# Tuning a minibinder against CheD

The binder covered a surface of CheD, a probable chemoreceptor glutamine deamidase from Pirellulaceae, made largely of loops and bordered by strands and helices. No experiments informed this work, so every structure and every effect on binding is a computational prediction.

Target sequence: MLLAEAAPTTGQTHSVGMGQIVLTQAPHTLNSVLGSCVGVALHHPRYEVAILAHVVLPNSQGKAGTPGKFADTAIPELLQQLARAGVPAAGIVARIAGGSNMFGAATGPMQIGEHNIAAVEEALAKARIRIIGKHVGGSKGRRVIVHPTNGNLIVEVVGQPLTTL

Starting binder sequence: MKVTKEELKEMIEKLEEALKEDTPEALLDQIGYMLFGGDDKAFDKFLSPYSGDEHAKKTIKYLKEKLK

The two are predicted to dock like this:
């Protein structure tokens, strides 16, 4: 992992796109726009490091692809990147957002947002990572920003006050 | 996955509205899955980087052609 060159006083916001995983340190932040995808942010309270995955599909089923694309492969990869950055697994907590269903006719298999939420929760439980904040489901998109200093995940939904997880 | 004409119309309507509200990217997640979820190469290509607005505009154009 390469640390960003020190910016004197201004943090940059790094976008985390579909299927990507990005790790950053203070004063930088991470952001994503989420519909049916689920954003998974991990943070250890004693470290000013954050990592965010933009999970697109619930299960890899052995398919090739970047680890961040699938819930089952994303969580192990998040932990591995934190470990490489010197962050111990014990004490890591999760905040998650997204998994909306933005189309009214979608039922059953078309409710990929609901399936993504369930798969992320299962993968986090298997990794013994406690979820301390959730803003999931519903019918609207979300913009999220993750702050490495304290791990806060700020959720913005158009027409609503900001939510801090 | 097979997408109905009604679903195509809903996709177009919501994308056009989202362009006014500055969040079309959120819709593109589910649209990509509905159109291409069973075809990994097509899905990954759909997820290729454009700006959010540009990607939404190109998607609207594609959906309108498909609706014809």
């Amino acid at each position: 992992m390469l640390l960003a060159e020190a910016a004197p006083t201004t943090g940059q916001t790094h976008s985390v796109g579909m299927g990507q995983i990005v790790l950053t340190q203070a004063p930088h932040t991470l952001n994503s726009v989420l519909g049916s995808c689920v954003g998974v942010a991990l943070h250890h309270p004693r470290y000013e490091v954050a990592i965010l995955a933009h999970v697109v599909l619930p299960n890899s089923q052995g398919k090739a692809g970047t680890p961040g694309k699938f819930a089952d492969t994303a969580i192990p990869e998040l932990l591995q990147q934190l470990a490489r950055a010197g962050v111990p697994a014990a004490g890591i907590v999760a905040r998650i957002a997204g998994g909306s269903n933005m189309f009214g006719a979608a039922t059953g298999p078309m409710q990929i947002g609901e399936h993504n939420i369930a798969a992320v929760e299962e993968a986090l439980a298997k990794a013994r990572i406690r979820i301390i904040g959730k803003h999931v489901g519903g019918s609207k998109g979300r913009r999220v920003i993750v702050h490495p200093t304290n791990g806060n995940l700020i959720v913005e939904v158009v027409g609503q006050p900001l939510t801090t997880l | 996955m097979k997408v109905t004409k009604e679903e195509l119309k809903e996709m177009i309507e919501k994308l056009e509205e989202a362009l006014k509200e500055d969040t079309p990217e959120a819709l593109l997640d589910q649209i990509g899955y509905m159109l291409f979820g069973g075809d990994d190469k097509a899905f990954d290509k759909f997820l290729s980087p454009y700006s959010g607005d540009e990607h939404a505009k190109k998607t609207i154009k594609y959906l309108k052609e498909k609706l014809k």

In the starting model, the binder's first two helices surrounded target Phe103. Helix 2 also crossed the target loop from Gly35 to Cys37, while helix 3 reached target Met18, Val56, Leu57, Lys63 and Lys69. Each trial was compared with the reference, the best design up to that point.

## Trial 1: M11Q

M11Q sharply decreased predicted affinity. Met11, in binder helix 1, had rested against target Phe103, and with glutamine the complex could not be modelled reliably. A polar amide is probably a poor substitute for a thioether beside an aromatic ring.

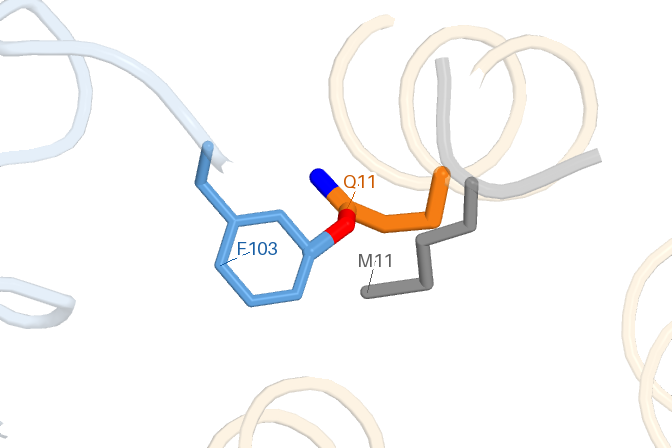
M11Q beside target Phe103, with the old side chain in gray, the new one in orange and target residues in blue. Here and below, any dashes link polar atoms that lie close in one sampled model; only those that persist from model to model count as bonds in the text.

## Trial 2: D29A

Predicted affinity increased with D29A, which became the reference. Asp29, in binder helix 2, had contacted target Met18 and hydrogen-bonded to the backbone of Gly35 and Cys37. Alanine only grazed this area, and a backbone hydrogen bond appeared between binder Asp22 and target Arg143. Stripping water from the carboxylate may have cost more than its hydrogen bonds repaid.

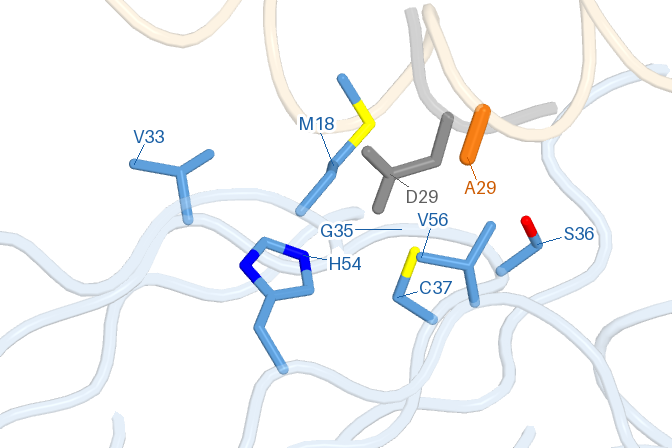
D29A near target Met18, Gly35, Ser36 and Cys37.

## Trial 3: L27N/Q30E

Together, L27N and Q30E decreased predicted affinity. In binder helix 2, Asn27 kept leucine's contact with target Phe103 but lost Met102. Glu30 retained a hydrogen bond to the target's Met102 backbone but lost those to Asn101 and the Met110 backbone. Glutamate lacks glutamine's side-chain donor, a plausible cause, although either swap could have been responsible.

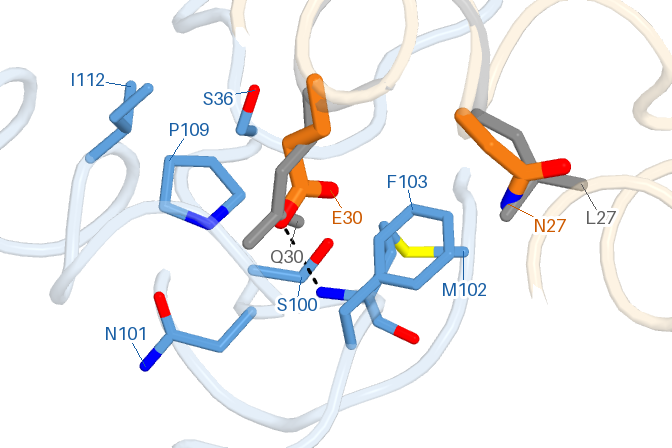
L27N/Q30E near target Asn101, Met102 and Phe103.

## Trial 4: M11H

With M11H, predicted affinity decreased. Histidine still met target Phe103, but neighboring binder Glu10 lost its hydrogen bonds to the backbone of target Gly104 and Ala105. Taken with the glutamine result, this suggested that position 11 preferred a flexible, nonpolar side chain.

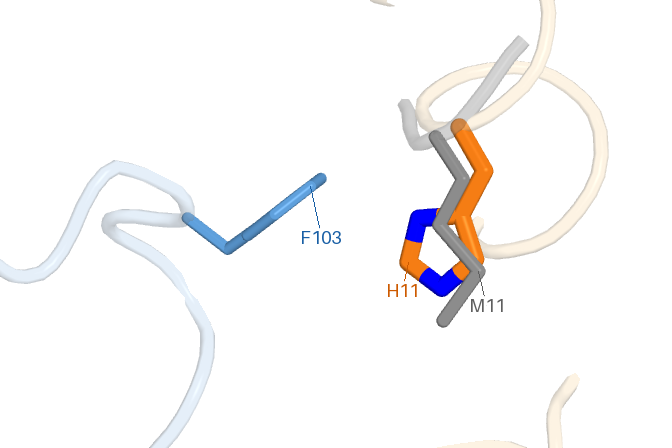
M11H beside target Phe103.

## Trial 5: K20E

K20E left predicted affinity essentially unchanged, and the reference stayed. Neither side chain at this helix 1 position made lasting contact with the target, which probably explains why the charge reversal was tolerated.

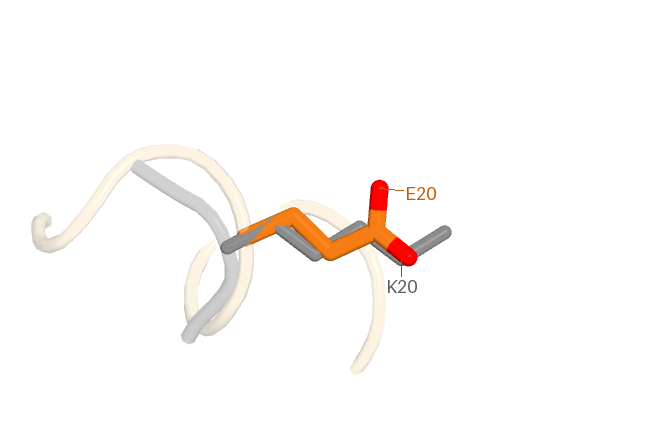
K20E, with no target residue close enough to be drawn.

## Trial 6: Y33R

A decrease in predicted affinity followed Y33R. Tyr33, in binder helix 2, had lain against target Leu57, Met110 and Ile112, whereas arginine kept only Ile112. A broad ring likely covered this hydrophobic patch better than a slender, charged chain could.

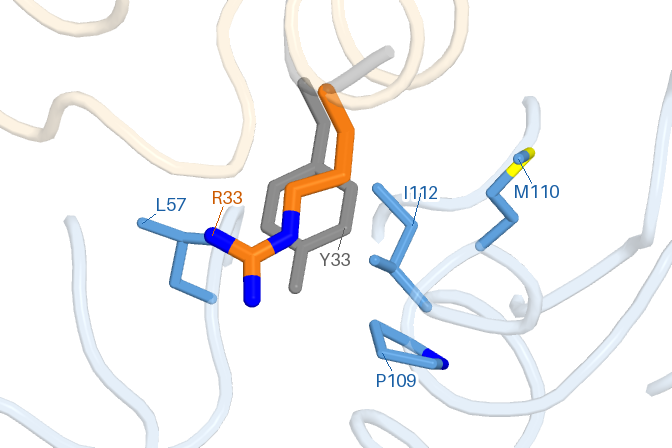
Y33R near target Leu57, Met110 and Ile112.

## Trial 7: E25F

E25F produced a large decrease in predicted affinity. Glu25, in binder helix 2, had touched target Val33. Phenylalanine met target Met18 instead, and binder Asp22 lost its backbone hydrogen bond to target Arg143. The bulky ring may have fitted poorly, or the negative charge may have mattered.

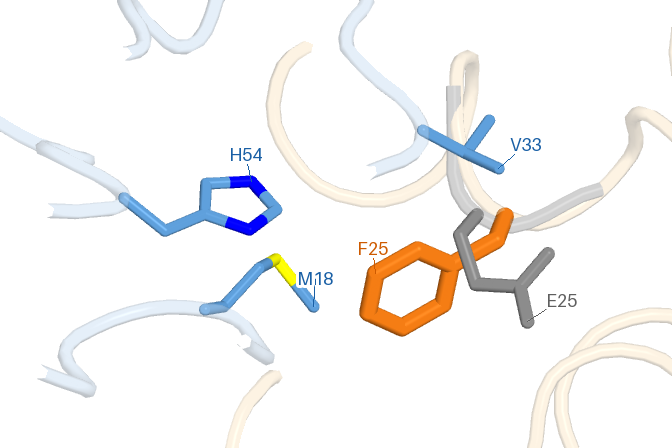
E25F near target Met18, Val33 and His54.

## Trial 8: E10K/L27V

Predicted affinity held about steady with E10K/L27V, so neither swap was kept. Binder Lys10 still touched target Phe103 but lacked glutamate's hydrogen bonds to the Gly104 and Ala105 backbone. Binder Val27 kept target Met102 and lost Phe103. Those lost contacts appeared dispensable, unless one swap compensated for the other.

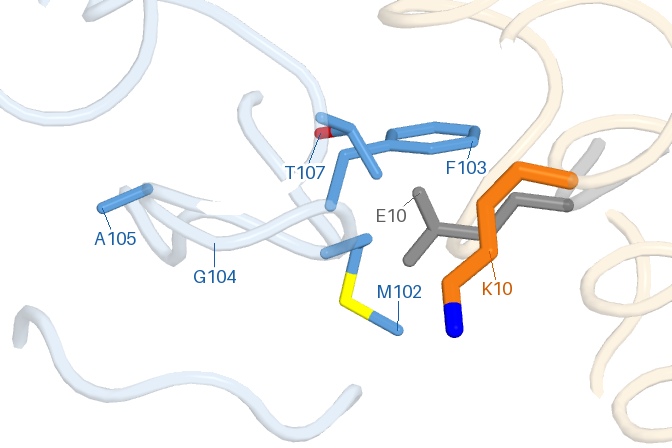
E10K near target Phe103, Gly104 and Ala105.

## Trial 9: L27Q/L47S

The pair L27Q/L47S decreased predicted affinity steeply. Binder Gln27 still reached target Met102 and Phe103, while Ser47 in helix 3 only brushed target Met18, which leucine had covered. Both swaps put polar groups beside nonpolar surface, so the loss could not be assigned to one.

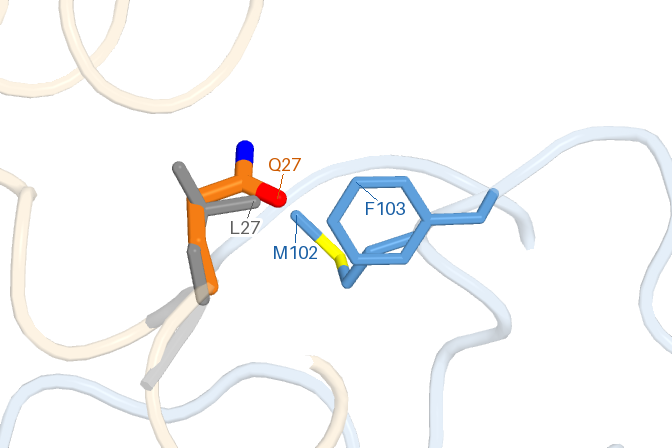
L27Q beside target Met102 and Phe103.

## Trial 10: L27M/F43V

Predicted affinity decreased greatly with L27M/F43V. Binder Met27 preserved leucine's contacts, but Val43 in helix 3 lost those that phenylalanine had made with target Val56, Leu57 and Lys69. The missing ring was the likelier cause, though it was not tested alone.

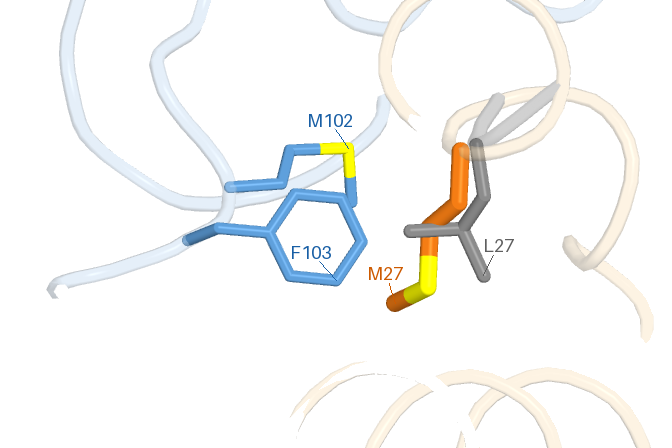
L27M beside target Met102 and Phe103.

## Trial 11: A26G

A26G decreased predicted affinity. Ala26, in binder helix 2, had lightly touched target Val33 through Ser36, Met102 and Gly141. Glycine gained a backbone hydrogen bond with target Gly35, but its flexibility may have destabilized the helix enough to outweigh that.

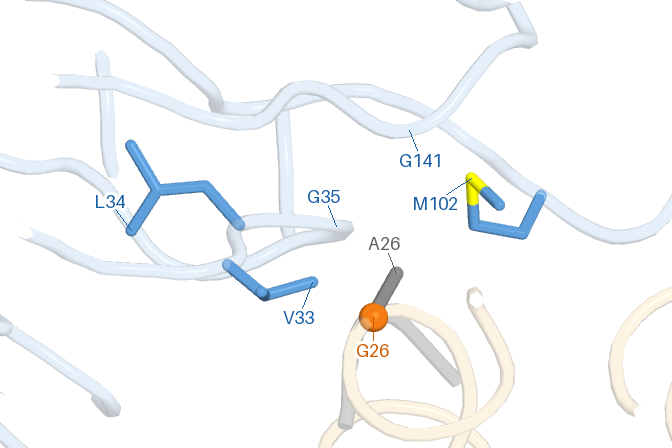
A26G near target Val33, Leu34, Gly35 and Met102.

## Trial 12: A26M

A26M made little difference to predicted affinity and was not carried forward. Methionine reached target Val33, Gly141 and Arg142. There was evidently room for a longer, flexible side chain, but its added contacts brought no net gain.

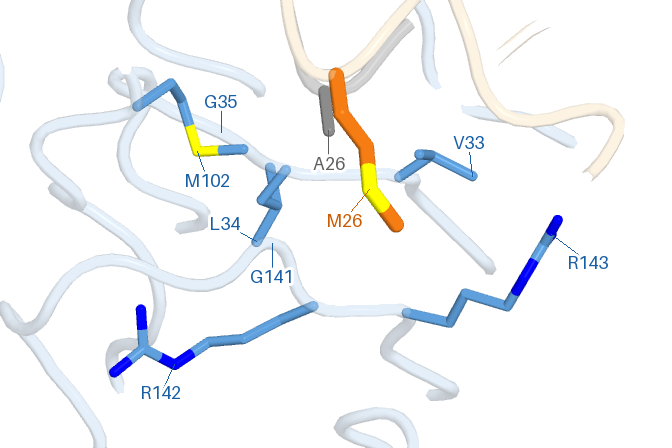
A26M near target Val33, Gly141 and Arg142.

## Trial 13: E7Y/I31L

With E7Y/I31L, predicted affinity was about the same, and the reference stood. Tyr7 in binder helix 1 touched target Ala105 as glutamate had, and Leu31 in helix 2 took over isoleucine's contact with target Phe103. Keeping the same partners was consistent with the neutral result.

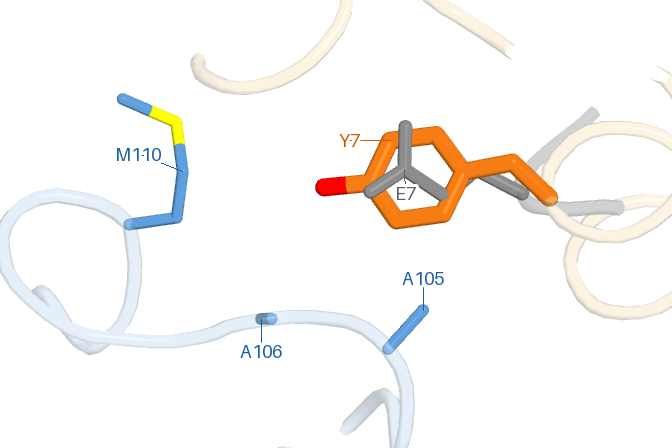
E7Y near target Ala105, Ala106 and Met110.

## Trial 14: A26K/Q30I

A26K/Q30I brought a severe decrease in predicted affinity, and no dependable model of the complex emerged. Isoleucine could not supply binder Gln30's side-chain hydrogen bonds to target Asn101 and the backbone of Met102 and Met110. Lysine, meanwhile, introduced a charge near target Met102. Either change might have disrupted the interface.

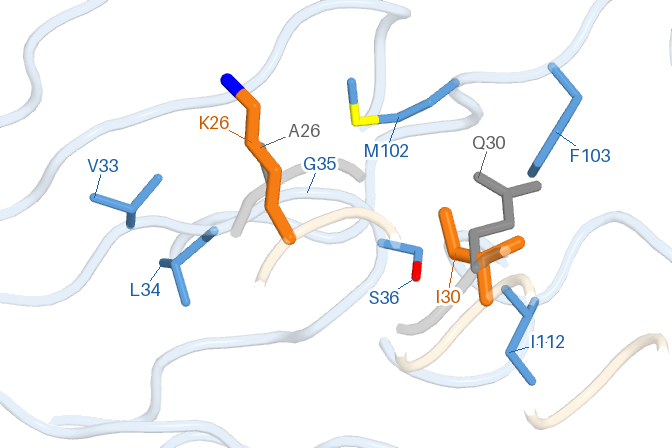
A26K/Q30I near target Gly35, Ser36, Met102 and Phe103.

## Trial 15: D22G/T23M

D22G/T23M increased predicted affinity and joined D29A in the reference. In the binder loop before helix 2, Gly22 gave up aspartate's salt bridge and backbone hydrogen bond with target Arg143. Threonine at 23 had touched only target Val33, but methionine also reached Arg142, Arg143, Glu156 and Val158. Lying along the nonpolar parts of these side chains may have repaid the loss, perhaps helped by glycine's flexibility, but the swaps were not separated.

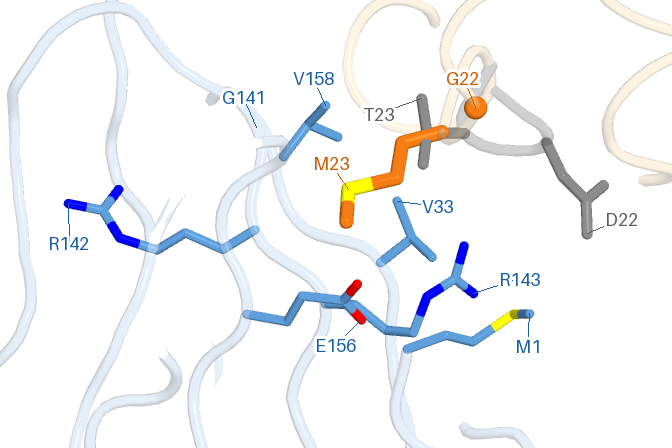
D22G/T23M near target Val33, Arg142, Arg143, Glu156 and Val158.

## Trial 16: V3A

Predicted affinity hardly moved with V3A, which was set aside. This position in the binder's N-terminal loop had no persistent target contact before or after the swap.

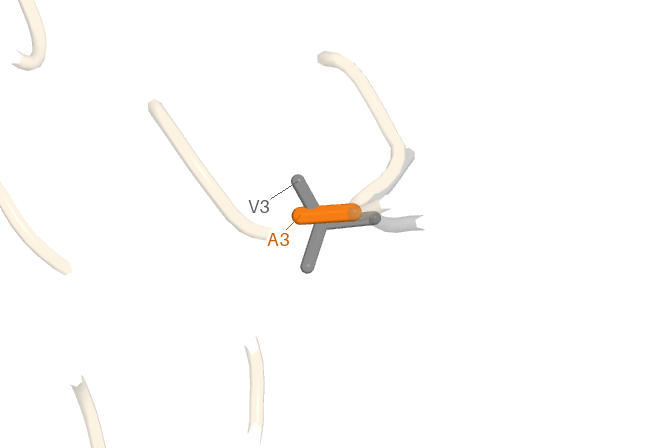
V3A, with no target residue near enough to be shown.

## Trial 17: P49E/K61E

An increase in predicted affinity came with P49E/K61E, and both swaps entered the reference. Neither position, in a binder loop and helix 4 respectively, held a target contact before or after. Elsewhere, binder Ala26 gained a backbone hydrogen bond with target Gly35 and contact with Met102, and binder Leu47 reached target Val56, while some other contacts faded. The cause was unclear, though a shift in binder shape or charge was possible.

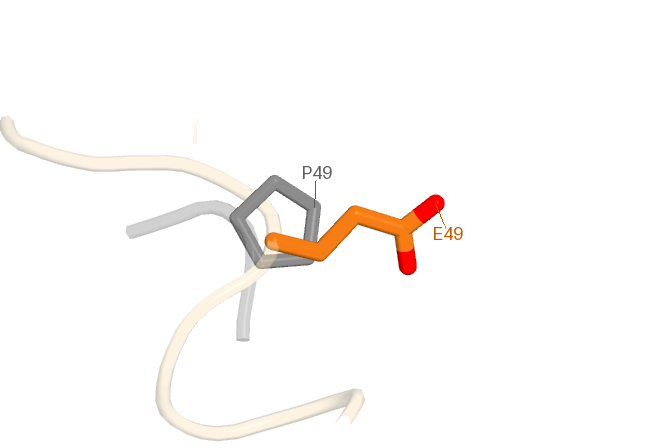
P49E, with no target residue within drawing range.

## Trial 18: E7M/A26L

E7M/A26L strongly decreased predicted affinity. Binder Met7 gained target Ala106, Thr107 and Met110, and binder Leu26 met target Val33, Leu34, Met102 and Gly141 but lost the hydrogen bond with Gly35. Binder Met11 also left target Phe103, and binder Met23 lost target Arg142 and Glu156. Either swap may have shifted the binder, trading established contacts for less useful ones.

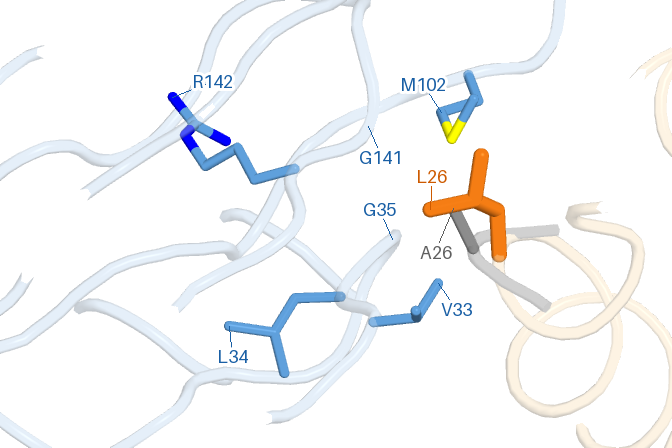
A26L near target Val33, Leu34, Gly35 and Met102.

## Trial 19: E25F

Applied to the updated reference, E25F again decreased predicted affinity by a wide margin. This time phenylalanine stayed against target Val33, but binder Ala26 lost its links to target Gly35 and Met102. Two losses with different contacts suggested that the ring was a poor replacement for glutamate here.

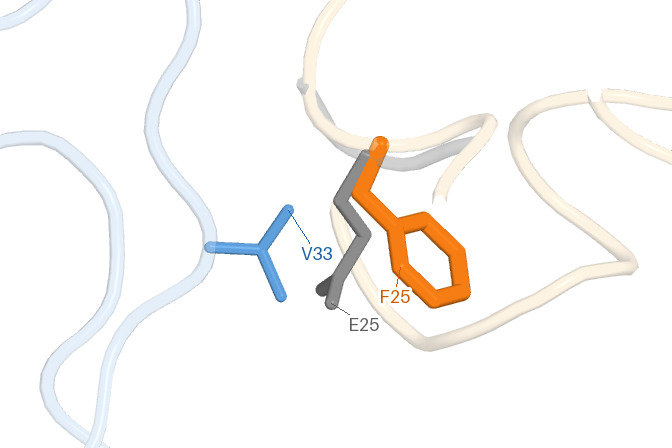
E25F beside target Val33.

## The resulting design

The best design carried D22G/T23M/D29A/P49E/K61E. Its predicted affinity was far higher than that of the starting binder, and its interface was modelled with confidence.

Final binder sequence: MKVTKEELKEMIEKLEEALKEGMPEALLAQIGYMLFGGDDKAFDKFLSEYSGDEHAKKTIEYLKEKLK

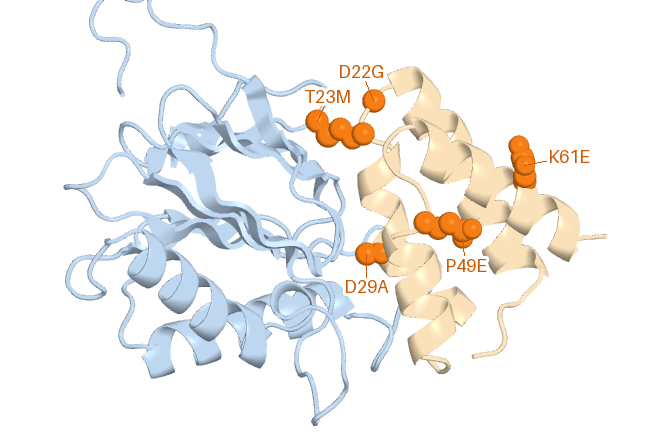
The whole final complex, with the target in pale blue, the binder in pale orange and side chains that differ from the start as orange spheres.

## What this target wants from a binder

The predictions favored a largely nonpolar cradle for target Met102 and Phe103, with methionine at binder position 11 and aliphatic residues at 27 and 31. Beside it, binder Gln30 supplied an amide for hydrogen bonding to the same loop. Binder Tyr33 covered target Leu57 and Ile112, while binder Phe43 and Leu47 covered the patch around target Met18 and Val56. Support for positions 27, 30, 31, 43 and 47 came from paired swaps and was therefore less direct. Binder Asp40 and Asp44 formed salt bridges with target Lys63 and Lys69 but were never varied.

Facing the target's Gly35 loop, the models preferred alanine to aspartate at binder position 29 and accepted alanine or methionine at 26. They also favored Gly22 with Met23 beside the target's strands, and the glutamate pair at 49 and 61 away from the interface. They argued against polar replacements at 11, phenylalanine at 25, glycine at 26 and arginine at 33, and against combinations that removed Gln30 or shrank Phe43 or Leu47.